# A helical minibinder against a peptidase C39-like domain

The starting design is a 94-residue minibinder that lays its first and third helices against its target, a peptidase C39-like domain-containing protein. All structures and effects on binding described here are computed estimates, not measurements.

Target sequence: MAINSIQHQDFFLVKDDDEGNSFYGFDQEWYNTLWQRRAGCGPTVVANIVNYLNCTRHGGKHLPLTKKEALAIMEDVYQYVTPTLRGIPSTQLLYDKVLDYAKNTGLDIQLEVLNVPEKWALRPDFQQLISFLQKALAKNTPLAFLNLDNGAEKRLDSWHWVTIISLDHKENTNSAIINILDGGKIQEIDLGQWFHTTKLGGGFVSFDVSY

Starting design: SEEERERAKNMVKFKKHLARFIELLNEIEKAKKRGDEKRLAELRAELAKVLRKMIALLPKINKEDGAVYYARKFVEEFSDDLPREDVELFFSLL

On a helical patch of the target, Leu34 and Trp35 meet binder residues Ile22, Leu25, Phe74 and Phe78, while Arg37 and Arg38 form salt bridges with binder Glu29 and Glu77. Binder Tyr70 reaches from target Trp35 and Ala39 to Arg86, Gly87 and Trp159. Nearby, binder Asp65 pairs with Arg86, on a target loop, and binder Tyr69 rests against Ser158 and the strand residue Trp159.

Each variant is made from, and compared with, the best design so far, called the template. Mutations are always in the binder.

## The rim and the aromatic contacts

Leu18Pro+Gly66Ser+Glu77Val changes two residues that graze the target's Leu85 loop, along with the glutamate paired with Arg38. Binding is predicted to be severely impaired. No reliable pose emerges; proline may disrupt helix 1, although its effect cannot be separated from the others.

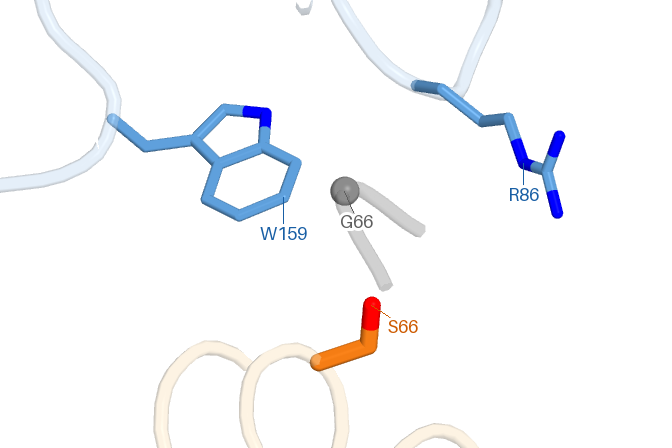
Gly66Ser overlaid on the template's pose near target Arg86 and Trp159, with the old residue gray, the new one orange and target residues blue. These views use one predicted model apiece and draw its polar contacts as dashes; only those that persist from model to model count as bonds in the text.

Phe74Met+Glu77Trp replaces the helix 3 ring that covers target Leu34, Trp35 and Arg38, and the acid that pairs with Arg38. In the model, this variant performs far worse than the template. Its placement is uncertain, perhaps because both partners of Arg38 change at once.

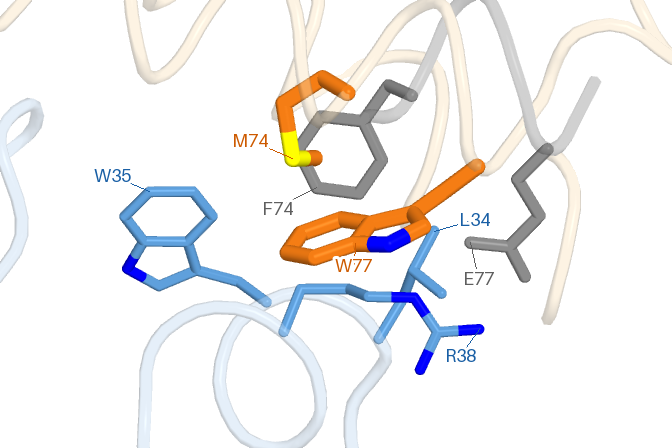
Phe74Met+Glu77Trp beside target Leu34, Trp35 and Arg38.

Asp65Tyr+Tyr69Gln removes the binder loop's salt bridge to target Arg86 and a ring that lies on Trp159 and hydrogen-bonds to the Ser158 backbone. We would expect binding to be much weaker than the template's. The complex is poorly defined, plausibly because charge pairing and aromatic packing are lost together.

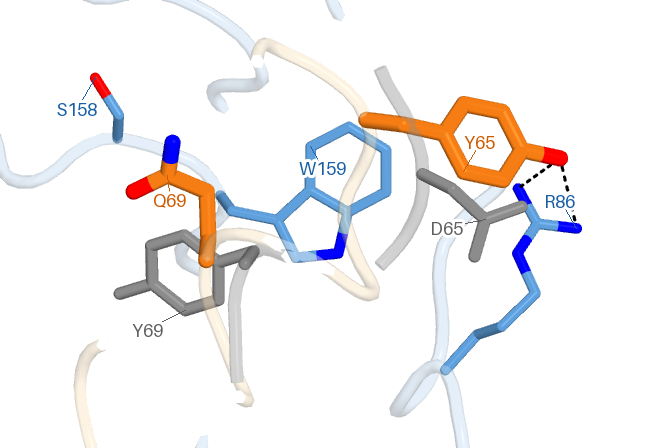
Asp65Tyr+Tyr69Gln with target Arg86, Ser158 and Trp159.

Tyr69Leu+Phe78Leu puts leucines in place of the rings on target Trp159 and Leu34. This variant is predicted to be a far weaker binder. It finds no dependable position, suggesting that hydrophobicity alone may not replace the broad faces of both rings.

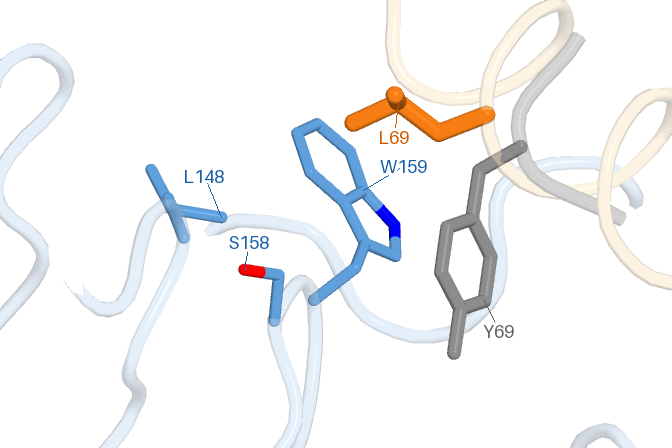
Tyr69Leu near target Leu148, Ser158 and Trp159.

Leu25His+Phe74Leu alters two residues that flank target Leu34, one from each contacting helix. Modelled binding comes out weaker than for the template. The binder adopts a different pose, with Leu74 against target Ala152 and His25 lacking a steady partner. A smaller, more polar surface probably holds Leu34 less well.

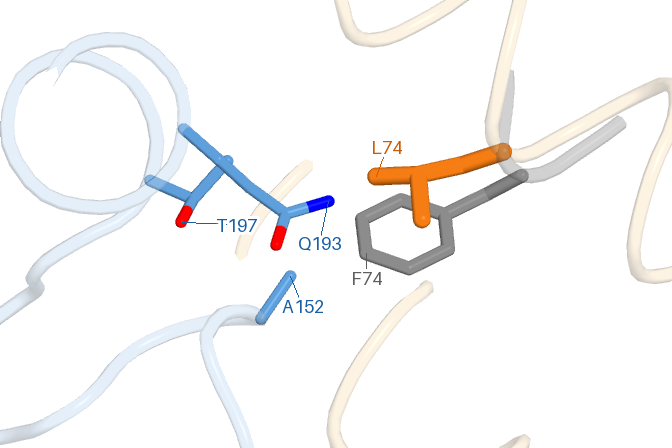
Phe74Leu near target Ala152, Gln193 and Thr197, with the template laid onto the variant's pose.

Asn26Ile+Ala67Trp changes a helix 1 residue that brushes target Leu34 and a helix 3 residue that brushes Leu85 and Arg86. Predicted binding is greatly impaired. No convincing pose remains; tryptophan may be too bulky beside the target loop.

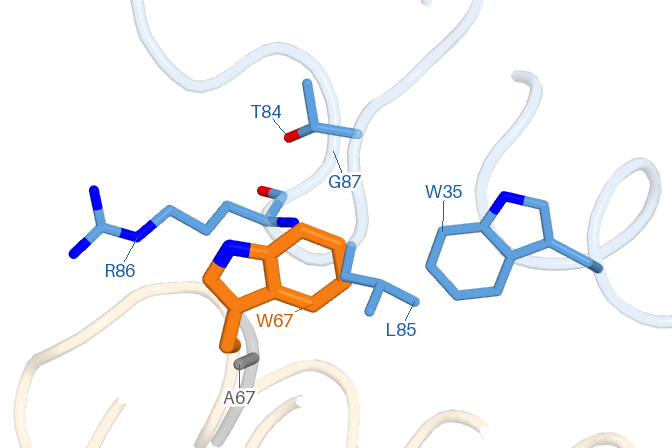
Ala67Trp overlaid on the template's pose near target Trp35, Leu85 and Arg86.

Ile22Leu+Gly66Asp+Tyr69Lys reshapes the contact with target Trp35 and puts charges at two positions beside Trp159. The variant is computed to perform far worse than the template. Its docking is unresolved, possibly because charged groups are costly to bury against that ring.

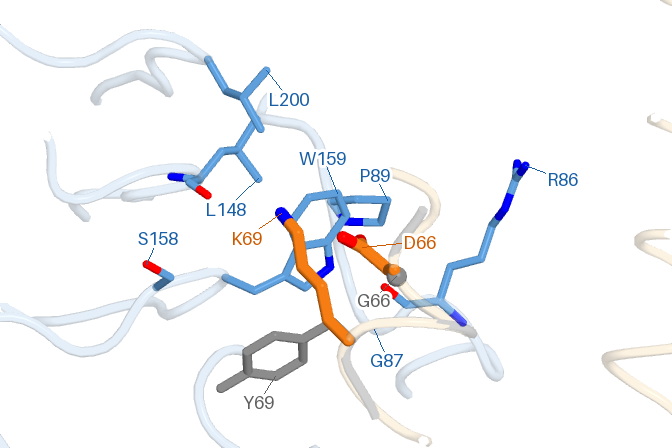
Gly66Asp+Tyr69Lys overlaid on the template's pose near target Arg86, Ser158 and Trp159.

Glu29Tyr+Phe74Tyr+Phe78Leu removes the salt bridge to target Arg37 and changes both phenylalanines on Leu34. We would expect much weaker binding than the template's. The model settles on no clear arrangement, and either the lost charge or the altered packing could be responsible.

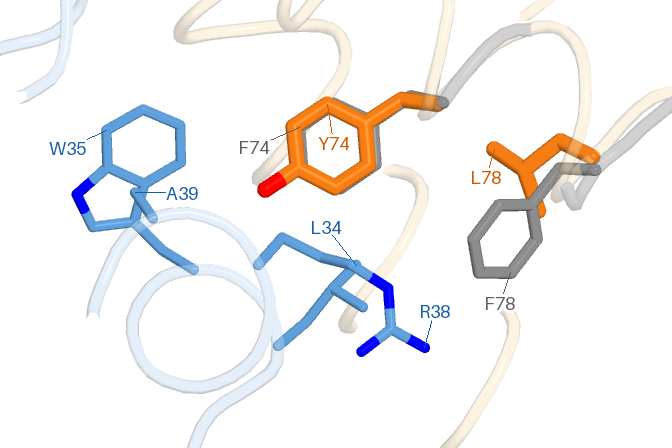
Phe74Tyr+Phe78Leu overlaid on the template's pose near target Leu34, Trp35, Arg38 and Ala39.

## The target's Leu85–Arg86 loop and its surroundings

Glu64Lys+Ala67Ile reverses a negative charge in the binder loop near target Glu118 and enlarges the alanine that skims Leu85 and Arg86. This variant is predicted to be a stronger binder and becomes the template. Ile67 packs against both target loop residues and Lys64 lightly touches Trp159, while binder Tyr69 loses its packing on Ser158. Fuller packing at the loop, relief of charge repulsion, or both may account for the gain.

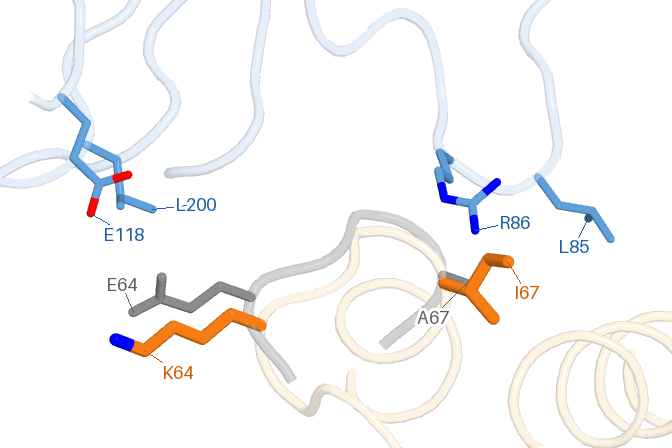
Glu64Lys+Ala67Ile with target Leu85, Arg86, Glu118 and Leu200.

Tyr70Arg+Phe74Leu replaces the ring spanning target Trp35, Arg86 and Trp159, and its neighbor on the helical patch. Computed binding comes out far weaker than for the template. Arg70 keeps Trp35 and Ala39 and hydrogen-bonds to the Arg38 backbone, but loses Arg86, Gly87 and Trp159, while Leu74 only grazes Arg38. Elsewhere in the binder, Tyr69 regains its packing on Ser158 and Asp65 loses its packing on Arg86. The likely cost is the missing aromatic link across the site.

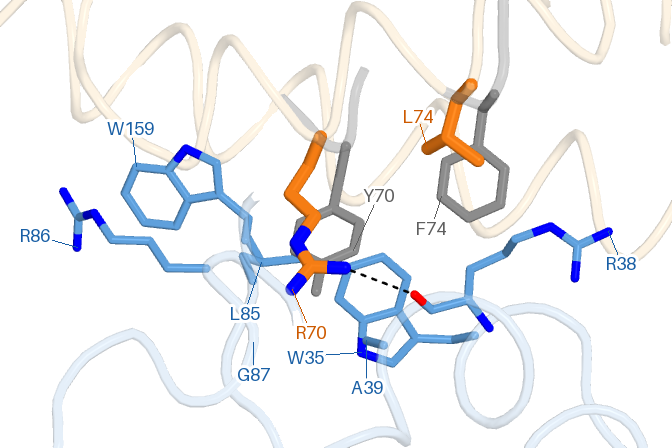
Tyr70Arg+Phe74Leu among target Trp35, Arg38, Arg86 and Trp159.

Lys15Glu+Glu77Trp changes a helix 1 lysine resting on target Leu85 and the glutamate paired with Arg38. Predicted binding is improved, and both mutations enter the template. Glu15 keeps the Leu85 contact and adds a salt bridge to Arg86, Trp77 lies against Arg38, and binder Asn26 takes over from Leu25 on target Leu34. Offering Arg86 an opposite charge is a plausible source of the gain, though neither mutation is tested alone.

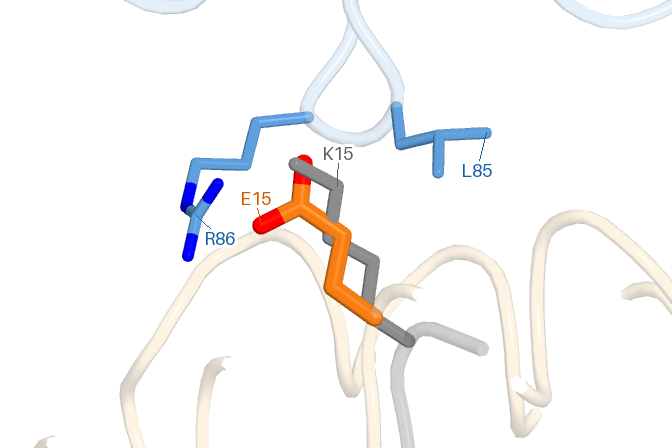
Lys15Glu beside target Leu85 and Arg86.

Glu15Met+Ile22Arg removes that new salt bridge and puts a charge where isoleucine meets target Trp35. In the model, the variant performs far worse than the template. No trustworthy pose is found, perhaps because Arg86 loses a partner while a nonpolar contact turns polar.

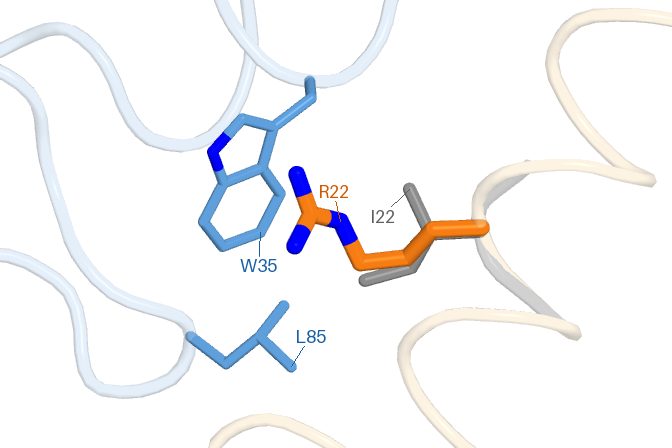
Ile22Arg overlaid on the template's pose near target Trp35 and Leu85.

Ala19Val+Glu29Phe enlarges a helix 1 residue just within reach of target Leu85 and replaces the partner of Arg37. We would expect binding to be far weaker than the template's. Val19 does pack against Leu85, but Phe29 scarcely meets Arg37, and binder Asn26 loses its packing on Leu34. The added contact apparently cannot repay these losses.

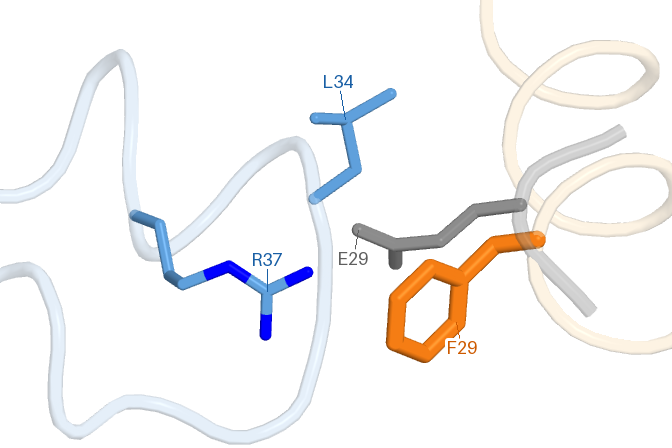
Glu29Phe near target Leu34 and Arg37.

Ile67Glu+Phe74Pro changes the isoleucine on target Leu85 and Arg86 and the ring on the helical patch. The result is predicted to be a much weaker binder. It cannot be placed reliably; proline probably distorts helix 3, and glutamate is a poor match for Leu85.

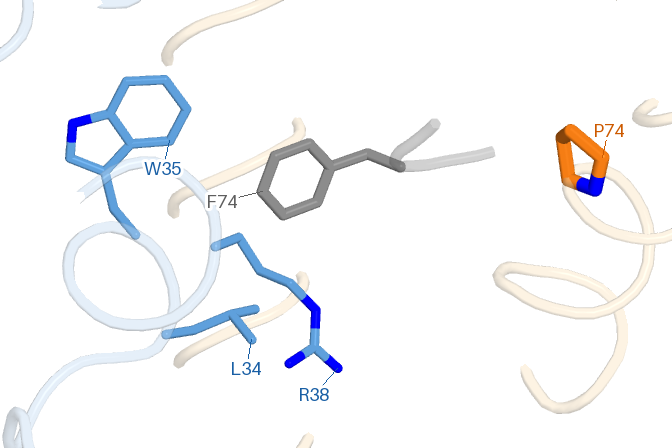
Phe74Pro overlaid on the template's pose near target Leu34, Trp35 and Arg38.

Glu15Tyr+Asp65Ser replaces both acids paired with target Arg86. Modelled binding comes out much weaker than for the template. The pose becomes uncertain, consistent with charge pairing at this arginine helping to position the binder.

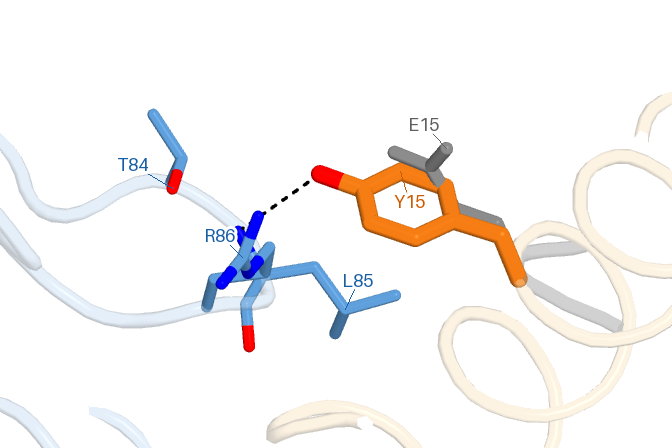
Glu15Tyr overlaid on the template's pose near target Thr84, Leu85 and Arg86.

## The target's Leu34–Trp35 patch and its flanks

Ile22Met+Leu25Met+Ile67Tyr alters the packing on target Trp35, a slight contact with Leu34, and the packing on Leu85 and Arg86. Binding is predicted to be heavily impaired. No definite complex results; tyrosine may crowd the loop, and flexible methionines may fit less snugly than branched side chains.

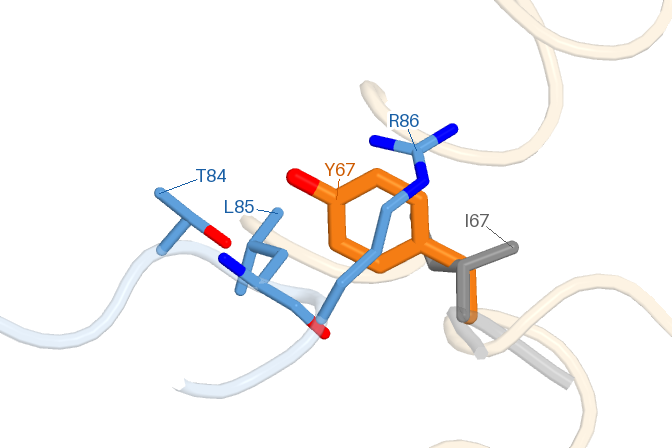
Ile67Tyr overlaid on the template's pose near target Thr84, Leu85 and Arg86.

Asn26Glu+Tyr69His+Trp77Glu changes the residues hydrogen-bonded to the backbones of target Leu34 and Ser158, and returns the residue on Arg38 to glutamate. This variant is computed to perform better than the template and replaces it. Glu26 packs against target Thr33 and Leu34 and hydrogen-bonds to the backbones of both Leu34 and Trp35. His69 keeps Trp159 but gives up the Ser158 bond, Glu77 restores the salt bridge, and binder Leu25 and Lys73 gain packing on Leu34 and Arg38, respectively. A carboxylate suits the free backbone amides at the start of a helix, which may explain part of the shared gain.

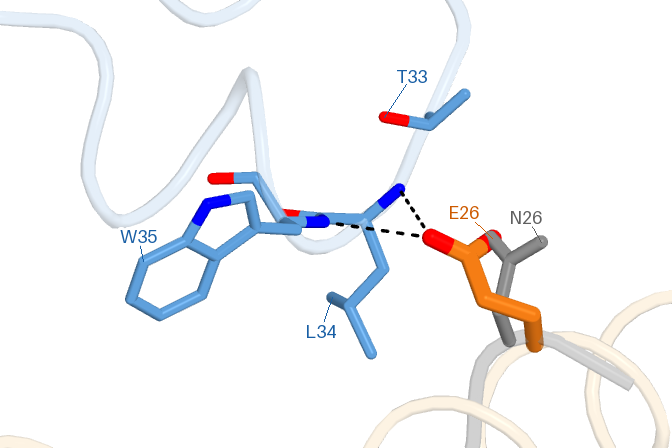
Asn26Glu beside target Thr33, Leu34 and Trp35.

Lys64Glu+Ile67Ala+Phe74Leu reverts the residues touching target Trp159 and the Leu85 loop, and replaces the ring on Leu34, Trp35 and Arg38. We would expect binding on par with that of the template, which is retained. Glu64 again lies near target Glu118 but packs against Leu200, Ala67 only skims the loop, and Leu74 keeps just Leu34. Binder Tyr70 trades Trp159 for Arg38, while Glu15 and Glu26 lose packing on target Leu85 and Thr33. These thinner contacts do not readily explain the unchanged outcome.

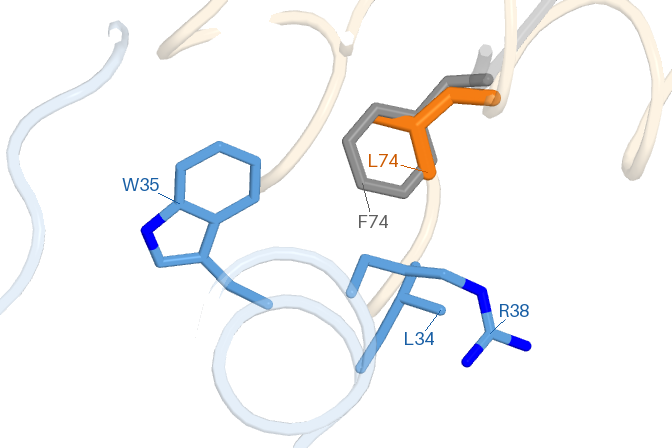
Phe74Leu with target Leu34, Trp35 and Arg38.

## The whole interface

The best design carries Lys15Glu+Asn26Glu+Glu64Lys+Ala67Ile+Tyr69His. It is predicted to bind far better than the starting design, and its interface is modelled with confidence.

Final design: SEEERERAKNMVKFEKHLARFIELLEEIEKAKKRGDEKRLAELRAELAKVLRKMIALLPKINKKDGIVHYARKFVEEFSDDLPREDVELFFSLL

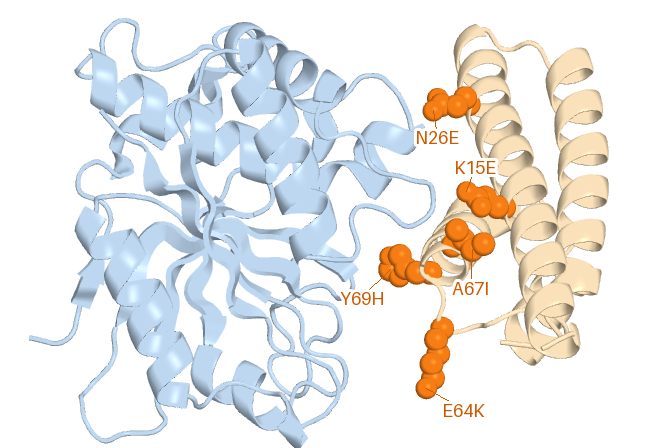
The final complex, with the target pale blue, the binder pale orange and side chains that differ from the start as orange spheres.

The predictions favor a nonpolar center bordered by acids. In the center, binder Tyr70 links target Trp35 to the Arg86 loop and Trp159, while Ile22, Leu25, Phe74 and Phe78 cover the Leu34–Trp35 patch. At the border, acids at binder positions 15 and 65 meet Arg86, those at 29 and 77 meet Arg37 and Arg38, and Glu26 accepts backbone hydrogen bonds. Position 69 appears to need a ring against Trp159, either tyrosine or histidine, and position 67 a modest aliphatic side chain against Leu85.

There is some latitude: tryptophan can serve at position 77, and leucine at 74 is tolerated in one combination that also restores Glu64 and Ala67. Because mutations always come in groups, the cautions are inferences. The predictions disfavor proline in the contacting helices, large rings at 67, positive charges at 22, 69 or 70, and removal of the acids facing target Arg37 and Arg86.